Scientist: The target is a bacterial DUF6883 domain-containing protein: MKLPNPSKTFIDDNKLAGYSLNVNHDEGKHKARVFKSALNLTIDNIEELKQALLEAVKTYEAILDKANSYGQKYIIDFPLTRDNKTAIVHSVWIVRNDENFPRLVTCYLL

The starting minibinder is: EEELDLRDDKSEVKAMVKKVEKDGKRATSKKAKAAMKIFYKAVNAFRAEKRPSEDLAVDANNAFDDAMKAIKESLKAQ

Predicted complex (target, then binder):
Amino acid sequence: MKLPNPSKTFIDDNKLAGYSLNVNHDEGKHKARVFKSALNLTIDNIEELKQALLEAVKTYEAILDKANSYGQKYIIDFPLTRDNKTAIVHSVWIVRNDENFPRLVTCYLL
Amino acid sequence: EEELDLRDDKSEVKAMVKKVEKDGKRATSKKAKAAMKIFYKAVNAFRAEKRPSEDLAVDANNAFDDAMKAIKESLKAQ
């Protein structure tokens, strides 16, 4: 199934930069190391990852996950190819009860 | 266990706790204090399990976003 209002998708750049791609960040360094080793993708390329996530919302089918008090959760697993390497990005989205667009909760490589 | 989890959820929850504690110290509004209480409850549920589910990590993440929004609003009004 497709997520609602994909053109209004929200990704918090600070969460993406601070947790997923910052190899020097004490709290998020393991996830960032996997992005670097698997796809050579670092904080210098954050916009590339952001655009890949935004495009995935538009083009890939989402798996319905559990709803909670915040809203309806969705999972999109999609391939990302960079520098002749390919990995599957696991991304978790929420459409909150008081909103009508996807909000990125977290992402990491499988 | 933490090092075996590619989700890195335990490290992320630890970072969220540090930020809420740091930024929330000066937030005086009822809304901010209530949102922080909900966040700490979600963190406690996450930490109560030896191998927390992705759902528990997502719940903590959502509660963090609400707490940070309420903290920011409190500090702006102060």
């Amino acid at each position: 199934m497709k997520l609602p209002n994909p053109s209004k998708t929200f990704i918090d750049d600070n969460k993406l930069a601070g947790y997923s791609l910052n190899v020097n960040h004490d709290e998020g360094k393991h996830k960032a190391r996997v992005f670097k080793s698997a796809l050579n993708l670092t904080i210098d390329n954050i916009e590339e990852l952001k655009q890949a996530l935004l495009e995935a919302v538009k083009t890939y089918e989402a798996i319905l996950d559990k709803a909670n008090s915040y809203g309806q959760k969705y999972i999109i697993d999609f391939p990302l190819t960079r520098d002749n390497k390919t990995a599957i990005v696991h991304s978790v989205w929420i459409v909150r009860n008081d909103e009508n667009f996807p909000r990125l909760v977290t992402c990491y490589l499988l | 266990e933490e090092e075996l989890d590619l989700r890195d959820d335990k490290s992320e929850v630890k970072a969220m706790v540090k930020k809420v504690e740091k930024d929330g110290k000066r937030a005086t509004s009822k809304k901010a204090k209530a949102a922080m209480k909900i966040f700490y409850k979600a963190v406690n549920a996450f930490r109560a399990e030896k191998r927390p589910s992705e759902d528990l990590a997502v719940d903590a993440n959502n509660a963090f976003d609400d707490a940070m929004k309420a903290i920011k609003e409190s500090l702006k009004a102060q």

Colleague: Every structure and outcome here reflects a computed prediction of the interface, not a laboratory measurement.

Scientist: What happens with aspartate in place of Val58, in the binder's third helix?

Colleague: That swap is predicted to diminish binding sharply. Valine rests against the target's Lys73 and Val105, while the mutant cannot be placed reliably on the target. Burying a charge beside Val105 is probably costly, even with a lysine nearby. The starting design remains the parent, the one to beat.

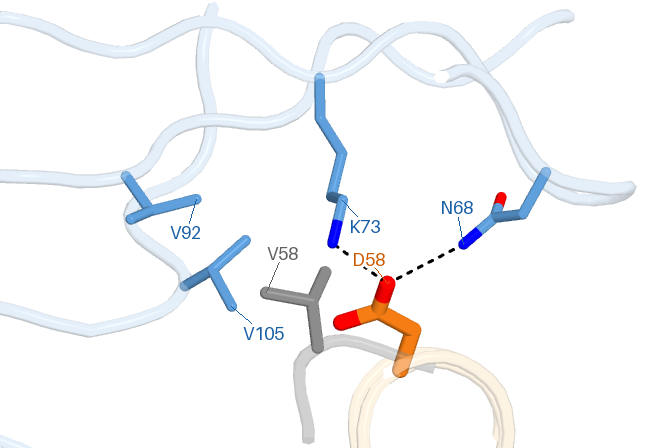
Aspartate (orange) in place of Val58 (gray), with target residues Asn68, Lys73, Val92 and Val105 in blue. Only one of the repeated predictions is pictured each time, with dashes for its possible hydrogen bonds; the text goes by what most predictions agree on, which may be fewer bonds.

Scientist: And next door, lysine in place of Asp59?

Colleague: It makes a poorer predicted binder. Asp59 hydrogen-bonds to the target's Asn68. The mutant's placement is uncertain, but lysine cannot accept a hydrogen bond as aspartate can, which may explain the loss.

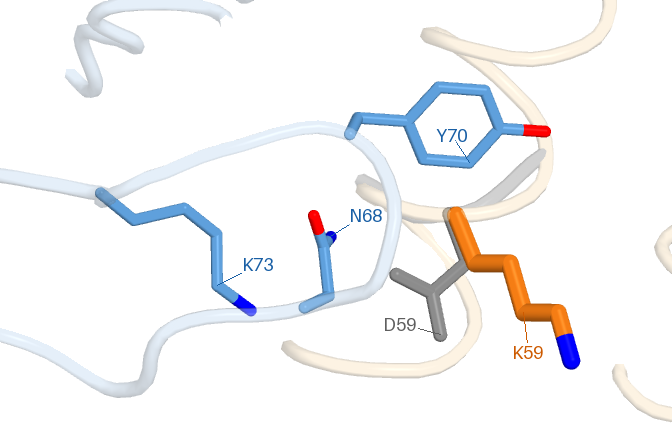
Lysine in place of Asp59, overlaid on the parent's pose near target Asn68, Tyr70 and Lys73.

Scientist: In the first helix, what about glutamate in place of Ala15?

Colleague: Predicted binding is essentially unchanged, so the parent stays. Alanine touches the target's Tyr19 and Glu27, whereas glutamate meets its His25, and binder Lys18 loses a salt bridge to target Glu27. The changes may roughly cancel.

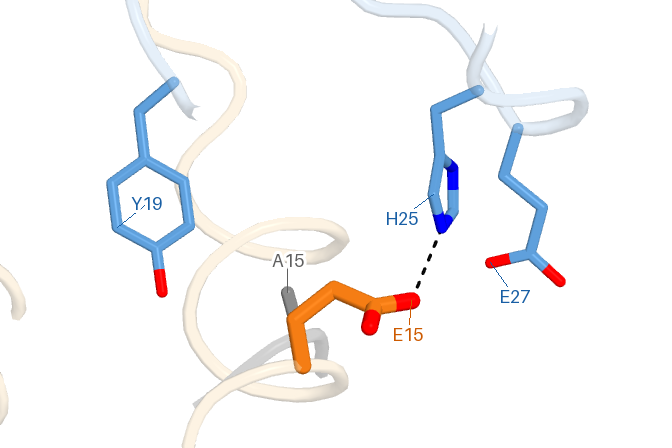
Glutamate in place of Ala15, with target Tyr19, His25 and Glu27.

Scientist: How does valine in place of Glu12 fare, a turn back along that helix?

Colleague: It is predicted to diminish binding. Glu12 forms a salt bridge with the target's Lys31. No dependable arrangement emerges for the mutant, plausibly because a short, uncharged valine cannot supply that pairing.

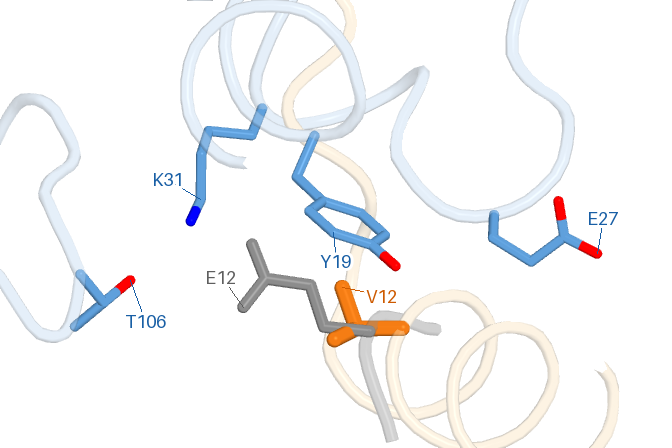
Valine in place of Glu12, overlaid on the parent's pose near target Tyr19, Glu27, Lys31 and Thr106.

Scientist: And tryptophan in place of Asp8, in the same helix?

Colleague: That mutant is a poorer predicted binder. Asp8 lies against the target's His30 and hydrogen-bonds to the backbone of its His30 and Lys31. Where tryptophan would sit is unclear, but its large ring is unlikely to reproduce those bonds.

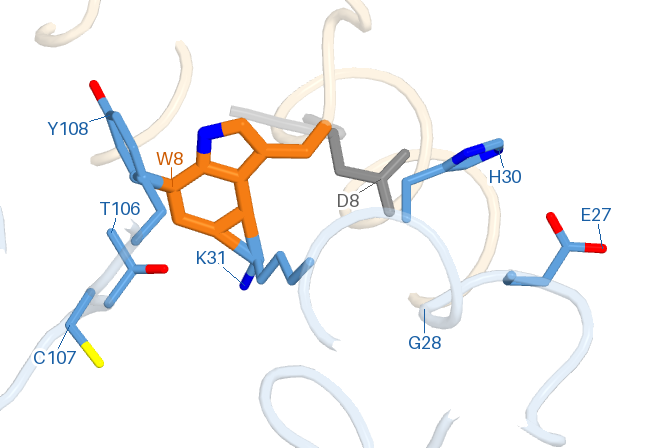
Tryptophan in place of Asp8, with target residues including His30, Lys31 and Tyr108.

Scientist: Suppose glutamate in place of Ala15 comes with glutamate in place of Asn61, in the third helix?

Colleague: Together they are predicted to diminish binding greatly, and the binder's position becomes uncertain. Asn61 hydrogen-bonds to target Lys15 and the backbone of target Val105, and also leans on that valine. Since the swap at 15 is neutral alone, suspicion falls on 61. Glutamate is longer and lacks the amide's hydrogen-bond donor.

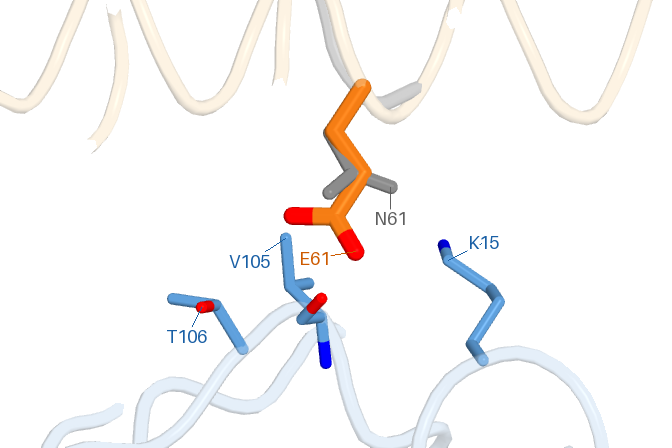
Glutamate in place of Asn61, overlaid on the parent's pose near target Lys15, Val105 and Thr106.

Scientist: What does valine in place of Ile38 do, in the second helix?

Colleague: It leaves predicted binding about level and is not kept. Either side chain only grazes the target's Tyr70, so one carbon fewer seems to matter little.

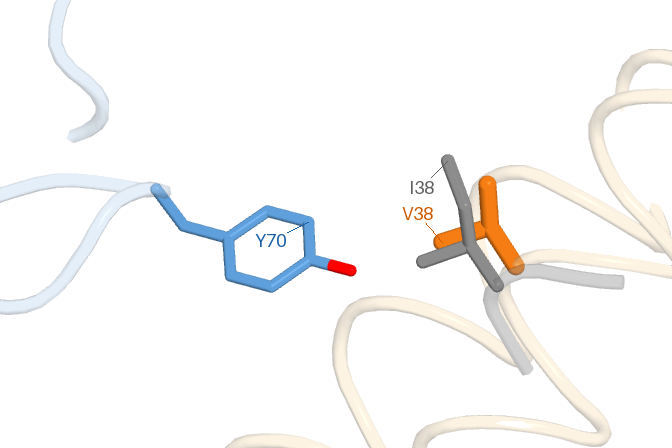
Valine in place of Ile38, with target Tyr70.

Scientist: How about tyrosine in place of Asp66, in the third helix?

Colleague: The result is a far poorer predicted binder. Asp66 makes a salt bridge with the target's Arg96, and the mutant has no well-defined docking. Presumably a neutral ring cannot stand in for that charge.

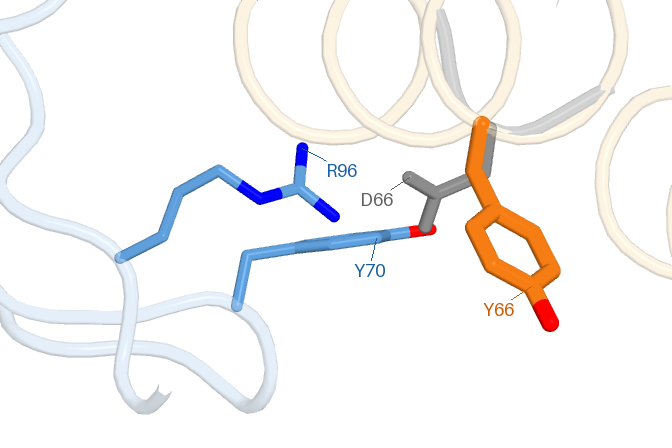
Tyrosine in place of Asp66, overlaid on the parent's pose near target Tyr70 and Arg96.

Scientist: And beside it, alanine in place of Asp65?

Colleague: This too is predicted to diminish binding severely. Asp65 pairs with the target's Lys15. The mutant's contacts cannot be trusted, but a methyl group forms no salt bridge, which is the likely cost.

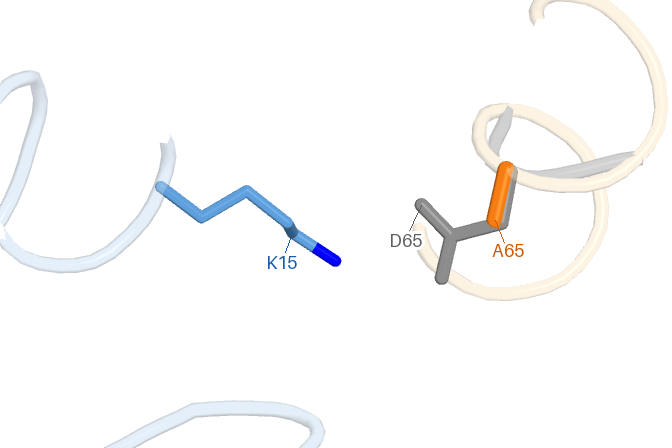
Alanine in place of Asp65, overlaid on the parent's pose near target Lys15.

Scientist: What about glycine in place of Arg7, in the first helix, with methionine in place of Asp66?

Colleague: That is a much poorer predicted binder, with no clear placement. In the parent, Arg7 rests on target Tyr108 and Asp66 pairs with target Arg96. Glycine removes a side chain and can loosen a helix, while methionine removes the charge. The loss echoes tyrosine at 66, though either swap could contribute.

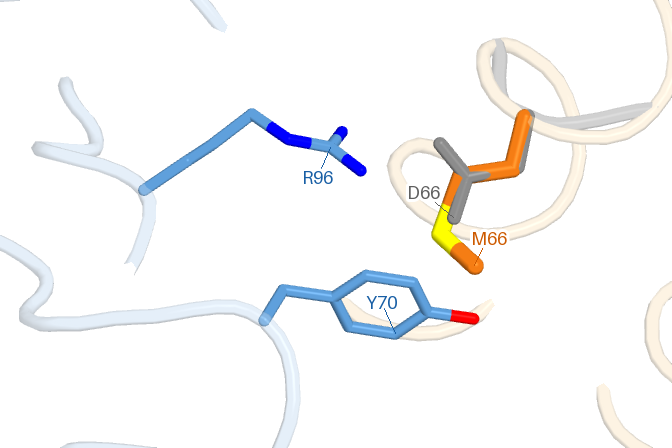
Methionine in place of Asp66, overlaid on the parent's pose near target Tyr70 and Arg96.

Scientist: How does threonine in place of Asp8 do?

Colleague: It is predicted to diminish binding, and the complex is left ill-defined. Threonine is polar, but its short, branched side chain may be unable to match aspartate's bonds to the target backbone at His30 and Lys31.

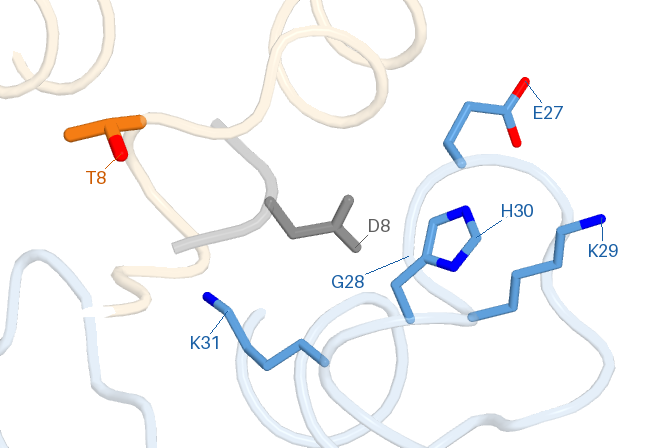
Threonine in place of Asp8, overlaid on the parent's pose near target Glu27 through Lys31.

Scientist: And glutamine in place of Asp8?

Colleague: That swap is predicted to boost binding greatly, and the mutant becomes the parent. Glutamine still touches target His30, but trades the old backbone bonds for one to the backbone of target Leu109 and meets Tyr108 beside it. Its longer, flexible amide apparently reaches a partner that aspartate, threonine and tryptophan do not suit.

Nearby, binder Asp5 gains contact with target Tyr108, binder Arg7 shifts from that ring to His30, and binder Glu12 bonds to target Thr106. The binder's Ser11 and Val58 lose touch with target Glu27 and Lys73, respectively.

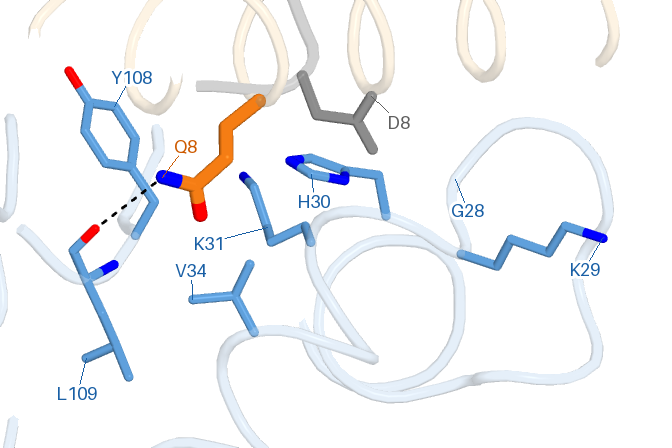
Glutamine in place of Asp8, with target residues including His30, Lys31, Tyr108 and Leu109.

Scientist: What about methionine in place of Asp9, in the first helix, with leucine in place of Asn62, in the third?

Colleague: The pair gives a far better predicted binder, which takes over as parent. Asp9 hardly reaches the target's Tyr108, whereas methionine settles against it. Asn62 touches target Tyr70 and bonds through its own backbone to target Arg96. Leucine drops that bond but nestles among the target's Tyr70, Ile94 and Val105. Binder Leu4 and Gln8 also gain contact with target Val34, and Gln8 with target Lys31. Both swaps plausibly cover hydrophobic surface better, so neither gets sole credit.

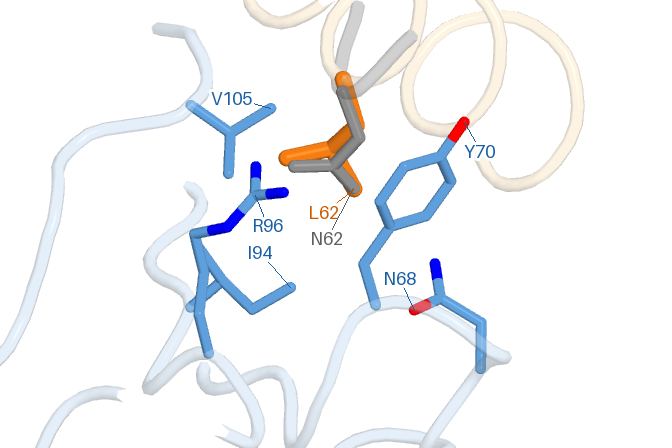
Leucine in place of Asn62, with target residues including Tyr70, Ile94, Arg96 and Val105.

Scientist: And leucine in place of Gln8, with tyrosine in place of Ala15?

Colleague: Those swaps are predicted to diminish binding. Tyrosine keeps alanine's contact with target Tyr19 and spreads onto its Gly18, His25 and Glu27. Leucine touches target His30, Lys31 and Tyr108, but loses the bond to target Leu109. Despite some new bonds elsewhere, binder Asp5, Arg7 and Met9 all lose contacts. Removing the amide may be the cause, although the tyrosine could share the blame.

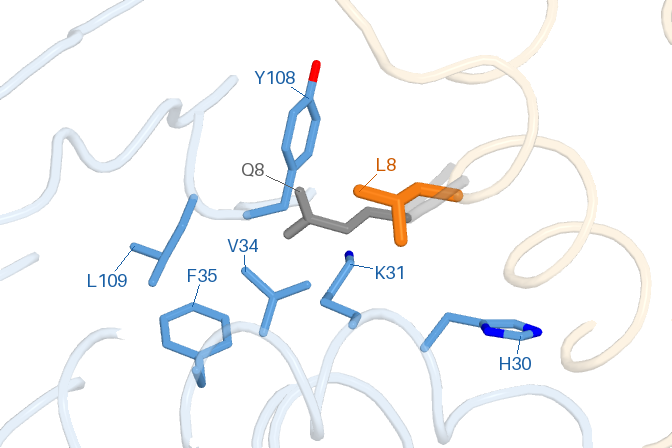
Leucine in place of Gln8, with target residues including His30, Lys31, Tyr108 and Leu109.

Scientist: What does leucine in place of Ala63 do, in the third helix?

Colleague: It yields a much poorer predicted binder. Alanine just brushes the target's Tyr70, while leucine presses against it. Binder Val58 and Asn61 gain contacts, but Gln8 loses target Val34 and Leu109, and binder Met9 leaves target Tyr108. The extra bulk may tilt the binder at the first helix's expense.

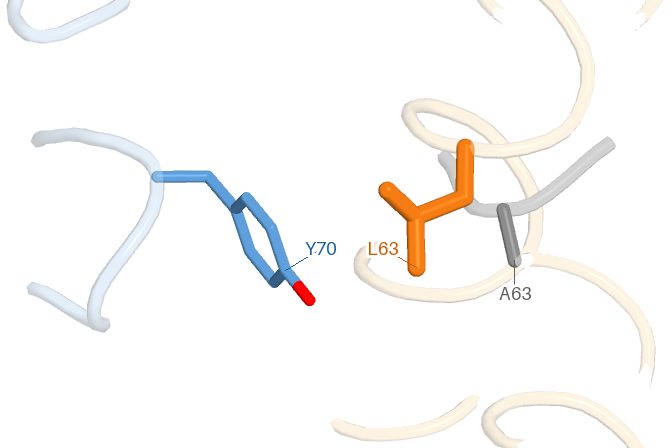
Leucine in place of Ala63, with target Tyr70.

Scientist: How about serine in place of Glu1, at the binder's amino terminus?

Colleague: It is predicted to boost binding, making this mutant the parent. Neither residue contacts the target consistently. Binder Glu12 gains a hydrogen bond to target Tyr108, and binder Glu54 no longer sits near the like-charged target Asp65, while binder Leu4 and Asp5 lose contacts. These indirect shifts do not clearly explain the gain.

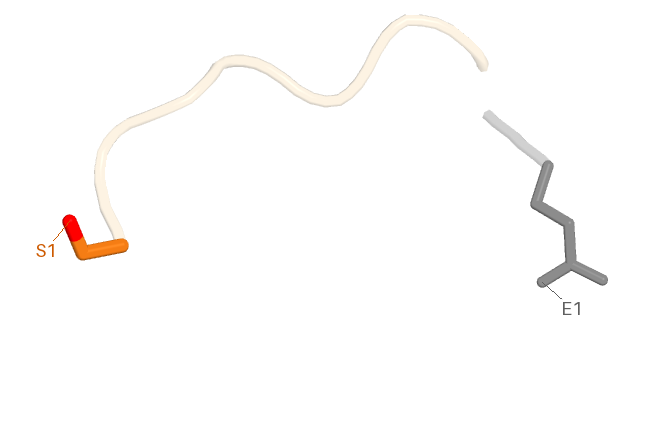
Serine in place of Glu1, with the old binder overlaid on the new pose and no target residue close enough to draw.

Scientist: And isoleucine in place of Asp59?

Colleague: That one is a poorer predicted binder. The hydrogen bond to target Asn68 disappears, and isoleucine merely skims that residue and neighbouring Tyr70. Binder Ser11, Glu12 and Val58 each lose a contact too. Taken with the lysine mutant, this suggests the position suits a hydrogen-bond acceptor.

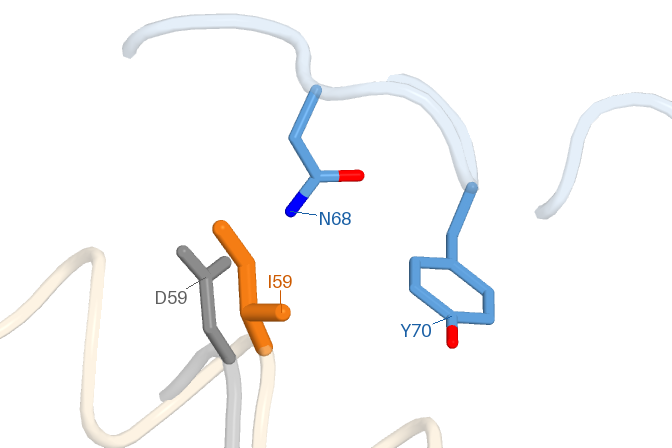
Isoleucine in place of Asp59, with target Asn68 and Tyr70.

Scientist: What happens with phenylalanine in place of Leu62?

Colleague: The swap is predicted to diminish binding steeply. Leucine fits among the target's Tyr70, Ile94 and Val105, whereas the mutant finds no convincing fit. Both side chains are hydrophobic, so the rigid ring's size or shape is the likely problem.

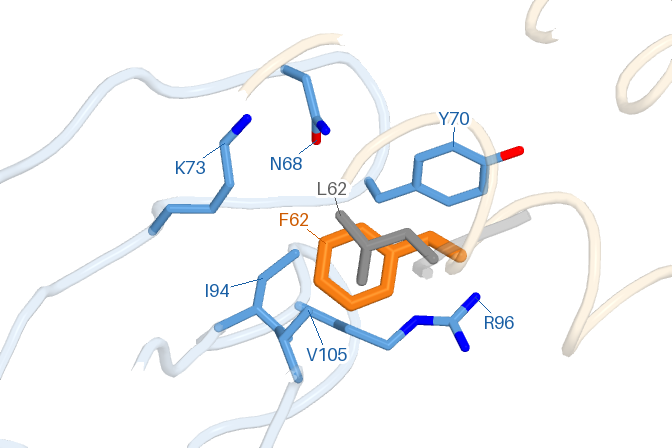
Phenylalanine in place of Leu62, with target residues including Tyr70, Ile94 and Val105.

Scientist: And histidine in place of Arg7?

Colleague: Predicted binding holds about steady, and arginine stays. Both lie against the target's His30, but only arginine hydrogen-bonds to it, so that bond seems to add little.

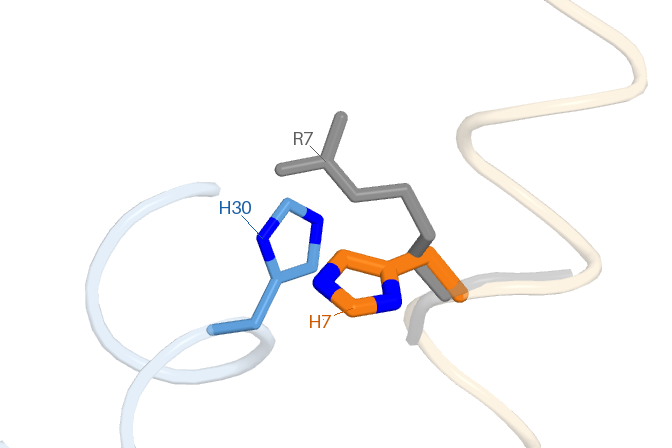
Histidine in place of Arg7, with target His30.

Scientist: Which design ranks best overall?

Colleague: The one with serine in place of Glu1, glutamine in place of Asp8, methionine in place of Asp9 and leucine in place of Asn62. It is a far better predicted binder than the start, with a confidently modelled interface: SEELDLRQMKSEVKAMVKKVEKDGKRATSKKAKAAMKIFYKAVNAFRAEKRPSEDLAVDANLAFDDAMKAIKESLKAQ

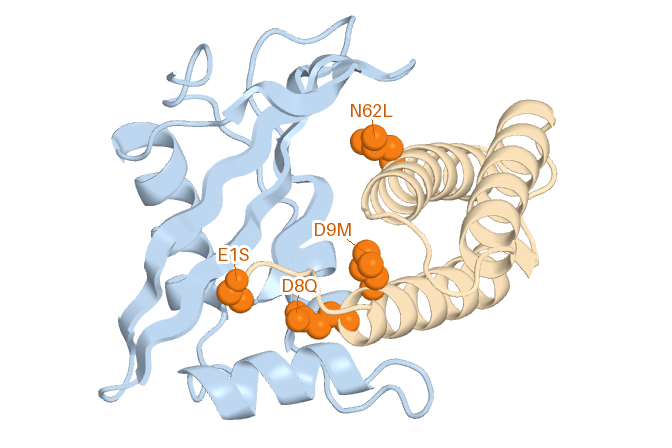
The whole final complex, with the target pale blue, the binder pale orange and the side chains that differ from the start as orange spheres.

Scientist: So what does this target want from a binder?

Colleague: The predictions favor two helices combining polar anchors with well-fitted hydrophobic groups. On the first helix, that means glutamine at 8 reaching the backbone of target Leu109, and glutamate at 12 pairing with target Lys31. Methionine at 9, against target Tyr108, is favored jointly with leucine at 62, among target Tyr70, Ile94 and Val105.

Elsewhere on the third helix, they favor nonpolar valine at 58, aspartate at 59 for target Asn68, probably asparagine at 61, and aspartates at 65 and 66 for target Lys15 and Arg96. Away from the interface, serine is preferred to glutamate at 1, for unclear reasons.

Binder positions 7, 15 and 38 tolerate some change. The predictions argue against removing the acids at 12, 59, 65 or 66, putting an acid at 58 or probably 61, using tryptophan or threonine at 8, and going bulkier than leucine at 62 or alanine at 63.